The starting design was a 64-residue helical minibinder directed at an anti-sigma factor antagonist from Streptomyces. All structures and binding effects described here were computed, and none was measured.

Target sequence: MVERTVDTAMHTYTVGDQFVLALRGELDLALALTLQPVMGEALPPRPGTVVVNLCQVSFMDCSGLALLCRLRERVNDRGGRLMLLSPRPVVRRLLRLAPLDERFVVIDRLLPARTLN

Starting design: MVEEVKRLLEELAKKDPKYEKFKIRFFAYFEFIKENDSEIGKYFSEETGALAWLIELEDFLLSQ

Computed backbone of the complex, before any changes:
Amino acid sequence: MVERTVDTAMHTYTVGDQFVLALRGELDLALALTLQPVMGEALPPRPGTVVVNLCQVSFMDCSGLALLCRLRERVNDRGGRLMLLSPRPVVRRLLRLAPLDERFVVIDRLLPARTLN
Amino acid sequence: MVEEVKRLLEELAKKDPKYEKFKIRFFAYFEFIKENDSEIGKYFSEETGALAWLIELEDFLLSQ
């Protein structure tokens, strides 16, 4: 069912002021179409740093990359910034394709939770 | 390049069913952008899409 696919493929959590969208599995056309209407709705209204955790993404094509581009636009429009966490080597190569690759910030670990002191 | 990759995937899937998933995904992707090209085509050309698929196919082959 579509609802179980979304629950299996995506979950969210926070670390400090970082809002994390963790994706799992194969980000092909079918999954990208399934996630597109719900991914933007998952964002808080005024996100600071949004991190897409890609460490469990085993496949990605340009439909998946376009999903990330759209998400980045939505985050930027709300005054936040998008980062990608721990893409596998094959995904890192895909991120280097033309205009998409130049605009993503890639990190290997989340920033630790910030204290208010 | 797109038609060449389609032909390659058709041949590979006939000989080894492990390529069937790649073939189905490749064909679905390019049929979708042909009919609905505004969103993905906004970011990526067909050539870039085909290159992405060759990268994934290479990775699949190396992981066997």

The binder met the target through its second, third and fourth helices. On helix 2, K21 formed a salt bridge with target E26, R25 bridged target E26 and D28, and F32 rested on target L29 and L33. Binder F22, R25, W53 and E56 gathered around target F59, a loop residue. Helix 3 and the following loop, notably Y43 and F44, covered the target helical surface from C62 to E73, while helix 4 reached target V90, R93, L94 and L97. Each mutant was built from the reference, meaning the best design up to that point, and compared with it. Substitutions always refer to the binder.

For binding to the target, F32->Y was predicted to be beneficial. Both rings lay against target L29 and L33 from helix 2, and the added hydroxyl found no hydrogen-bond partner on the target. Tyrosine may suit a partly exposed position by preserving the aromatic surface while presenting a polar tip to water, although the contacts alone did not explain the gain. This mutant became the reference.

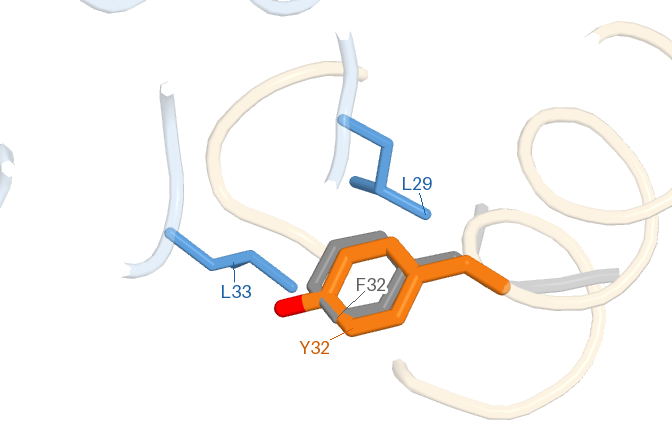
F32->Y beside target L29 and L33, with the old side chain in gray, the new one in orange and target residues in blue. In every panel, a dashed line is a polar contact in that particular model; only those that persist from model to model count as bonds in the text.

As far as modelled binding went, E56->Q was favorable. Like the glutamate, this helix 4 glutamine touched target F59, M60 and L94 and hydrogen-bonded to the backbone of M60. Since shape and contacts were preserved, the likely benefit was the removal of a charge from largely nonpolar surroundings, where shedding water is costly for a carboxylate. Q56 was carried forward.

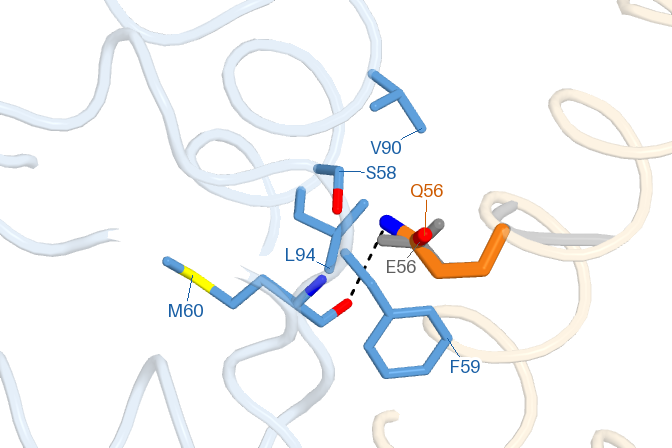
E56->Q among target S58, F59, M60, V90 and L94.

The predicted affinity with G49->Q improved on the reference. Glycine on helix 4 had only grazed target C62, whereas glutamine sat against it. Binder Y29 meanwhile left target C62 and S63 and picked up target L29. The new side chain may have filled unused space, and replacing glycine also tends to stabilize a helix. The substitution was retained.

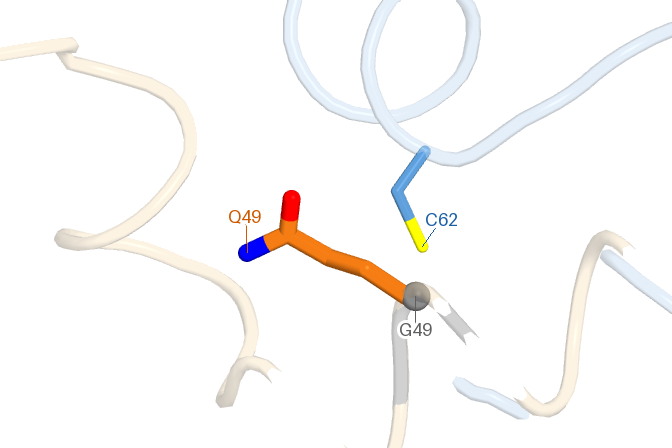
G49->Q next to target C62.

With E11->D, the binder was expected to bind about equally well. This helix 1 position made no sustained contact with the target in either form, and the negative charge was conserved. The reference kept E11.

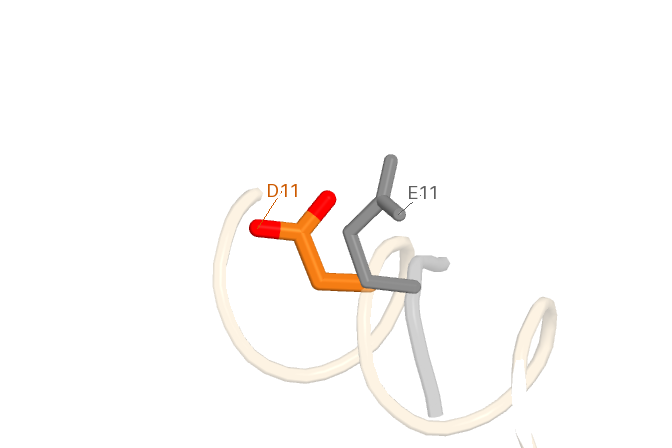
E11->D, with no target residue near enough to be drawn.

The computed effect of D59->E on binding was neutral. Either acid on helix 4 leaned on target V90, which offers no partner for a carboxylate, so the extra methylene apparently had little to add. Binder Q56 lost its contact with target L94 at no evident net cost. The substitution was not adopted.

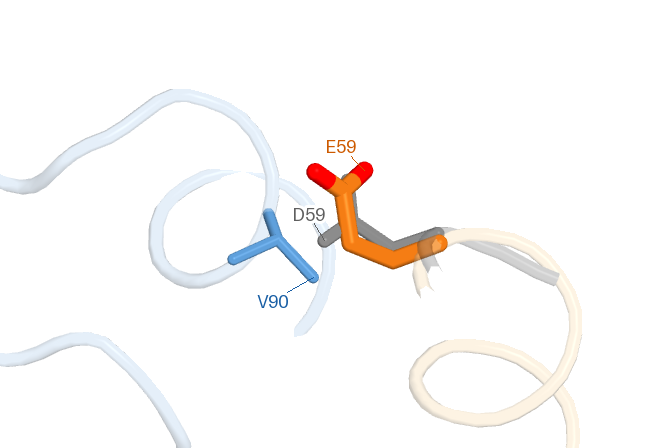
D59->E beside target V90.

The mutant R25->H/E39->Q/I55->R/Q56->R fell far below the reference in predicted affinity. It could not be placed reliably on the target, so only the former contacts could be examined. R25 had paired with target E26 and D28, E39 with target R70, and I55 had lain against target R93, L94 and L97. The substitutions removed charges needed for those salt bridges and put arginines at 55 and 56, facing a mostly nonpolar patch beside the positive target R93. Any of these could have contributed, and the mutant was discarded.

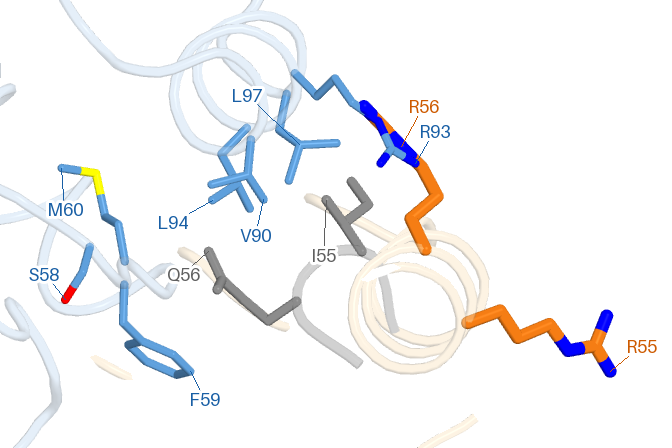
Q56->R and I55->R laid onto the earlier design's pose, near target F59, M60, V90, R93, L94 and L97.

For target binding, I40->T/Y43->Q/Q56->V/E58->M was predicted to be very harmful. The binder shifted on the target. On helix 3, T40 still met target C62 and S63 but no longer A66, and Q43 only brushed target A66 and C69, without the tyrosine's hydrogen bond to target E73. On helix 4, V56 stayed on target F59 and L94 but could not hydrogen-bond to the M60 backbone, while M58 gave up the salt bridge to target R93, which binder I55 also ceased to touch. Packing and polar anchors were lost together, so no single cause could be assigned. The reference stood.

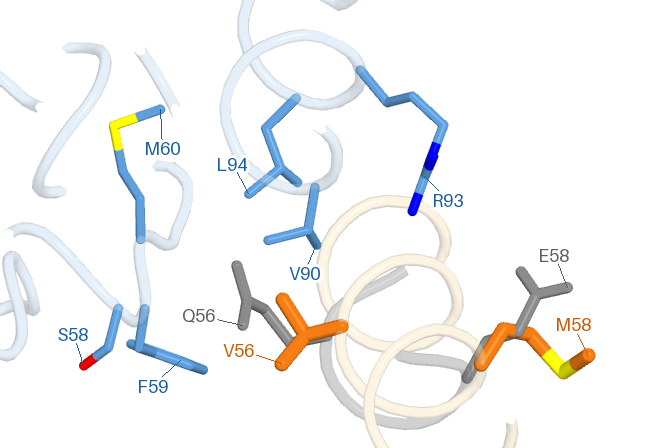
Q56->V and E58->M with target F59, M60, V90, R93 and L94.

In terms of computed binding, R25->Y/Y43->L/F44->D/Q56->M was severely detrimental. No dependable bound arrangement emerged. The new side chains were ill equipped to reproduce the salt bridges of R25 or the hydrogen bonds of Y43 and Q56. In addition, aspartate replaced a loop phenylalanine that had covered target C62, L65, A66 and C69, a nonpolar surface poorly suited to a charge. These were plausible but inseparable causes, and none of the substitutions was kept.

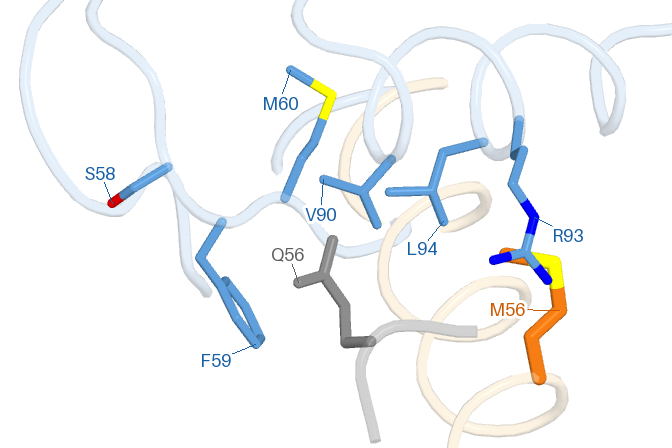
Q56->M laid onto the earlier design's pose, near target S58, F59, M60, V90, R93 and L94.

The affinity predicted for Y29->H/Y43->R/W53->F/L61->K exceeded that of the reference. H29 on helix 2 traded the tyrosine's packing against target L29 and D61 for a hydrogen bond to target S63. R43 remained on target A66 and C69, lost contact with target R70, and replaced the hydrogen bond to target E73 with a salt bridge. Arginine suits such a site in principle, since its aliphatic stem can cover small nonpolar residues while its tip reaches an acid. F53 kept the tryptophan's contacts with target F59 and D61, and position 61 stayed off the interface. Elsewhere, binder A52 reached target D61 and binder I40 left target A66. The new polar interactions may explain the gain, but no substitution was tested alone. All four entered the reference.

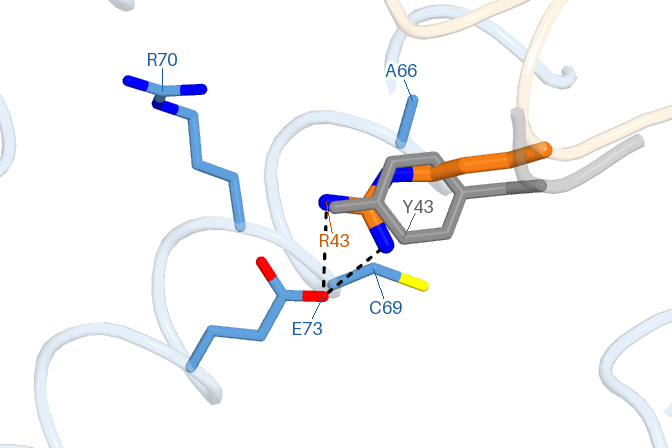
Y43->R with target A66, C69, R70 and E73.

When F22->L was made, modelled binding remained about the same. Leucine on helix 2 met target F59 as phenylalanine had, and binder R25 gained some packing against target E26. A sizeable hydrophobic side chain therefore seemed sufficient here, with or without a ring. F22 stayed in the reference.

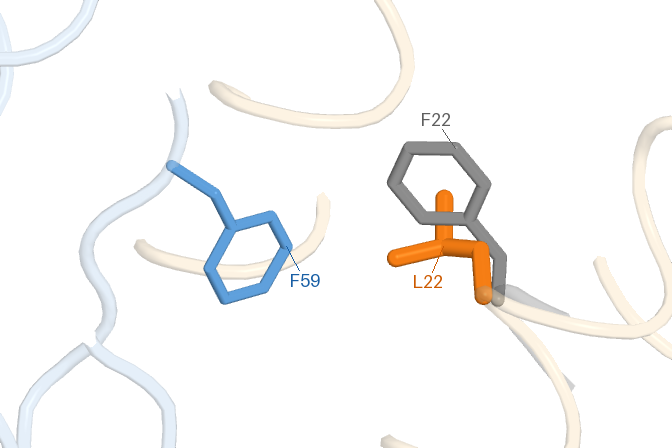
F22->L against target F59.

The effect of H29->M/F44->V/A52->Y/E58->Y on predicted binding was negative. The binder moved to a different position, in which the bulky Y52 touched target C62, L94, L97 and A98 and hydrogen-bonded to the backbone of L97 and A98. Binder E39 also reached target L100 and D101. However, M29 lay on target D61 and C62 without the hydrogen bond to target S63, and V44 abandoned target C62, L65 and A66 for P99. Binder I40 and R43 lost their packing on the same target helix, and Y58 made no lasting contact. The new contacts apparently did not compensate for those given up, and the mutant was set aside.

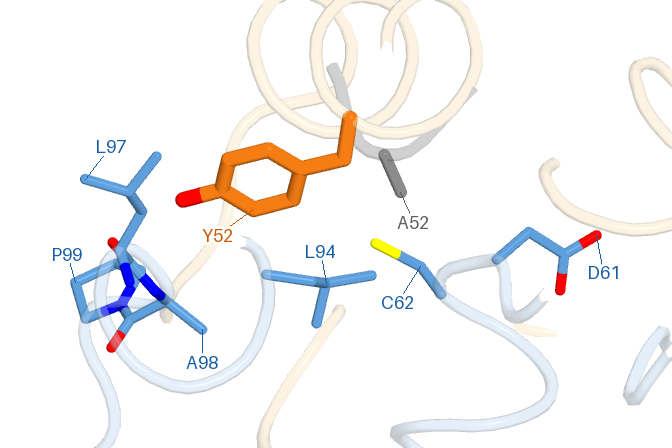
A52->Y among target D61, C62, L94, L97, A98 and P99.

The mutant F22->Y/R25->Y/R43->V/Q56->Y showed a large drop in computed affinity. Y22 still rested on target F59. Y56 preserved the hydrogen bond to the target M60 backbone and packed against target F59 and V90. The clearest losses were electrostatic: Y25 offered a hydrogen bond to target E26 in place of the salt bridges to E26 and D28, and V43 lost steady contact with the target, including the bridge to E73. This suggested that the basic residues mattered, although crowding by the tyrosines could not be excluded. The reference was unchanged.

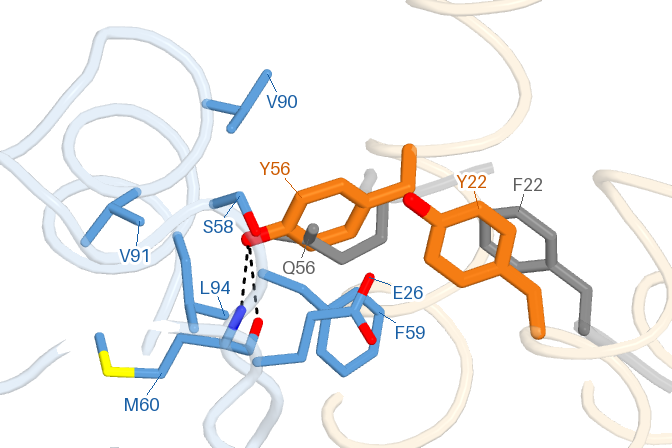
Q56->Y and F22->Y with target E26, F59, M60, V90 and L94.

For binding to the target, R25->K was predicted to be inconsequential. Lysine maintained the salt bridges to target E26 and D28 and the contact with target F59, losing only the packing against D28. Together with the earlier mutants at this position, this pointed to a need for a long, positively charged side chain rather than for arginine specifically. R25 was retained.

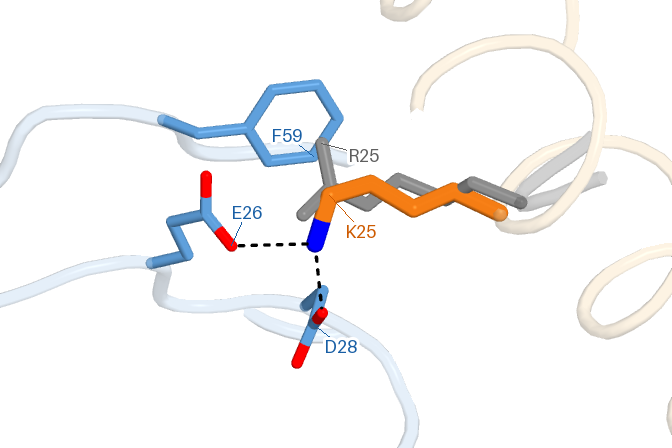
R25->K facing target E26, D28 and F59.

As far as expected binding was concerned, I33->V was neutral. Neither side chain at this helix 2 position touched the target consistently. Binder I55 lost contact with target L94, but with no appreciable predicted penalty. The reference kept I33.

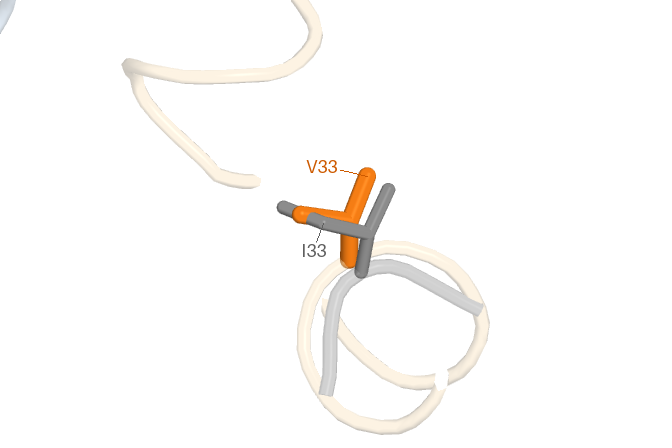
I33->V, with no target residue within drawing range.

The modelled affinity with Q49->R declined from the reference. Arginine lay against target C62 just as glutamine had, and binder R25 and I40 even gained packing on target E26 and A66, respectively. The contacts thus did not account for the decline. One possibility was that position 49 benefited from a side chain but poorly accommodated a larger, charged one that formed no salt bridge with the target. Q49 was kept.

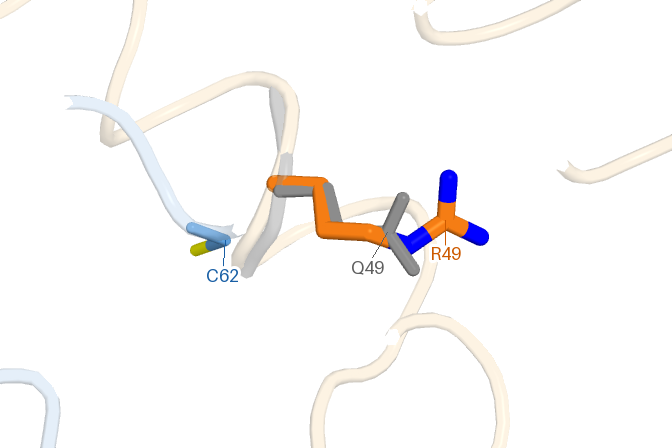
Q49->R next to target C62.

With K21->E/R25->S/I40->E/Q56->F, the binder was predicted to bind much worse. Its placement on the target was too uncertain for new contacts to be assigned. E21 put a negative charge where lysine had paired with target E26, and S25 removed the neighboring positive charge. E40 introduced an acid where isoleucine had covered target C62 and S63, and the F56 side chain could not hydrogen-bond to the target M60 backbone. Repulsion from the target's acidic loop was a reasonable explanation, but it was not isolated. The mutant was not taken forward.

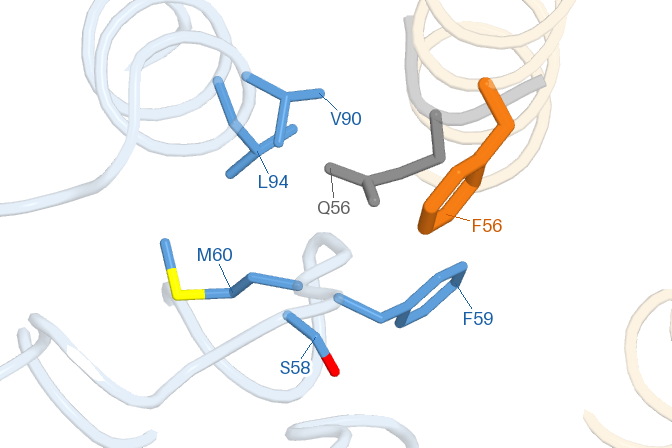
Q56->F laid onto the earlier design's pose, near target S58, F59, M60, V90 and L94.

The best design overall carried Y29->H/F32->Y/Y43->R/G49->Q/W53->F/E56->Q/L61->K. It was predicted to bind far better than the starting design, and its interface was modelled with confidence.

Final design: MVEEVKRLLEELAKKDPKYEKFKIRFFAHFEYIKENDSEIGKRFSEETQALAFLIQLEDFKLSQ

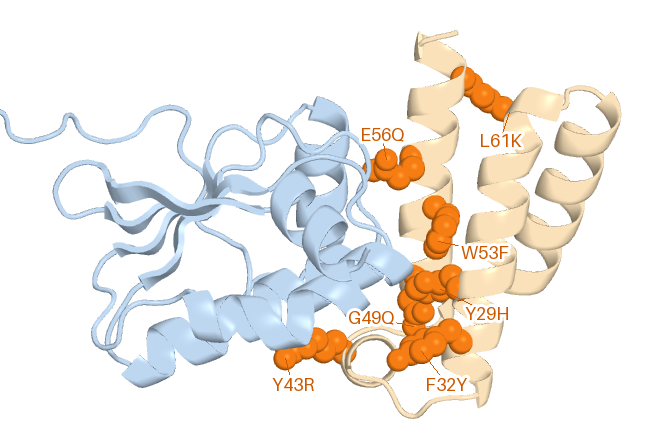
The whole final complex, with the target in pale blue, the binder in pale orange and the side chains that differ from the start as orange spheres.

Taken together, the predictions favored a hydrophobic interface bordered by positive charges facing the target's acids. Binder K21 and either arginine or lysine at 25 served target E26 and D28, while R43 covered target A66 and C69 and paired with target E73. Target F59 was enclosed by phenylalanine or leucine at binder position 22, an aromatic ring at 53, and glutamine at 56, which hydrogen-bonded to the target M60 backbone and was preferred to glutamate. Tyrosine at 32 was favored over phenylalanine against target L29 and L33, and glutamine at 49 over glycine or arginine against target C62. The best design also used H29 to hydrogen-bond to target S63, I40 and F44 to cover the helix around target C62, and T48, L51 and I55 to cover target L97, although these were not tested individually.

Conservative substitutions at binder positions 11, 33 and 59 made little predicted difference. The models disfavored charge at 49 and 56 in the forms tested. They also argued against removing the basic residues at 21, 25 and 43, placing charges at the packing positions 40, 44 and 55, or shrinking F44 while enlarging A52, though these last cautions rested on mutants with several simultaneous substitutions.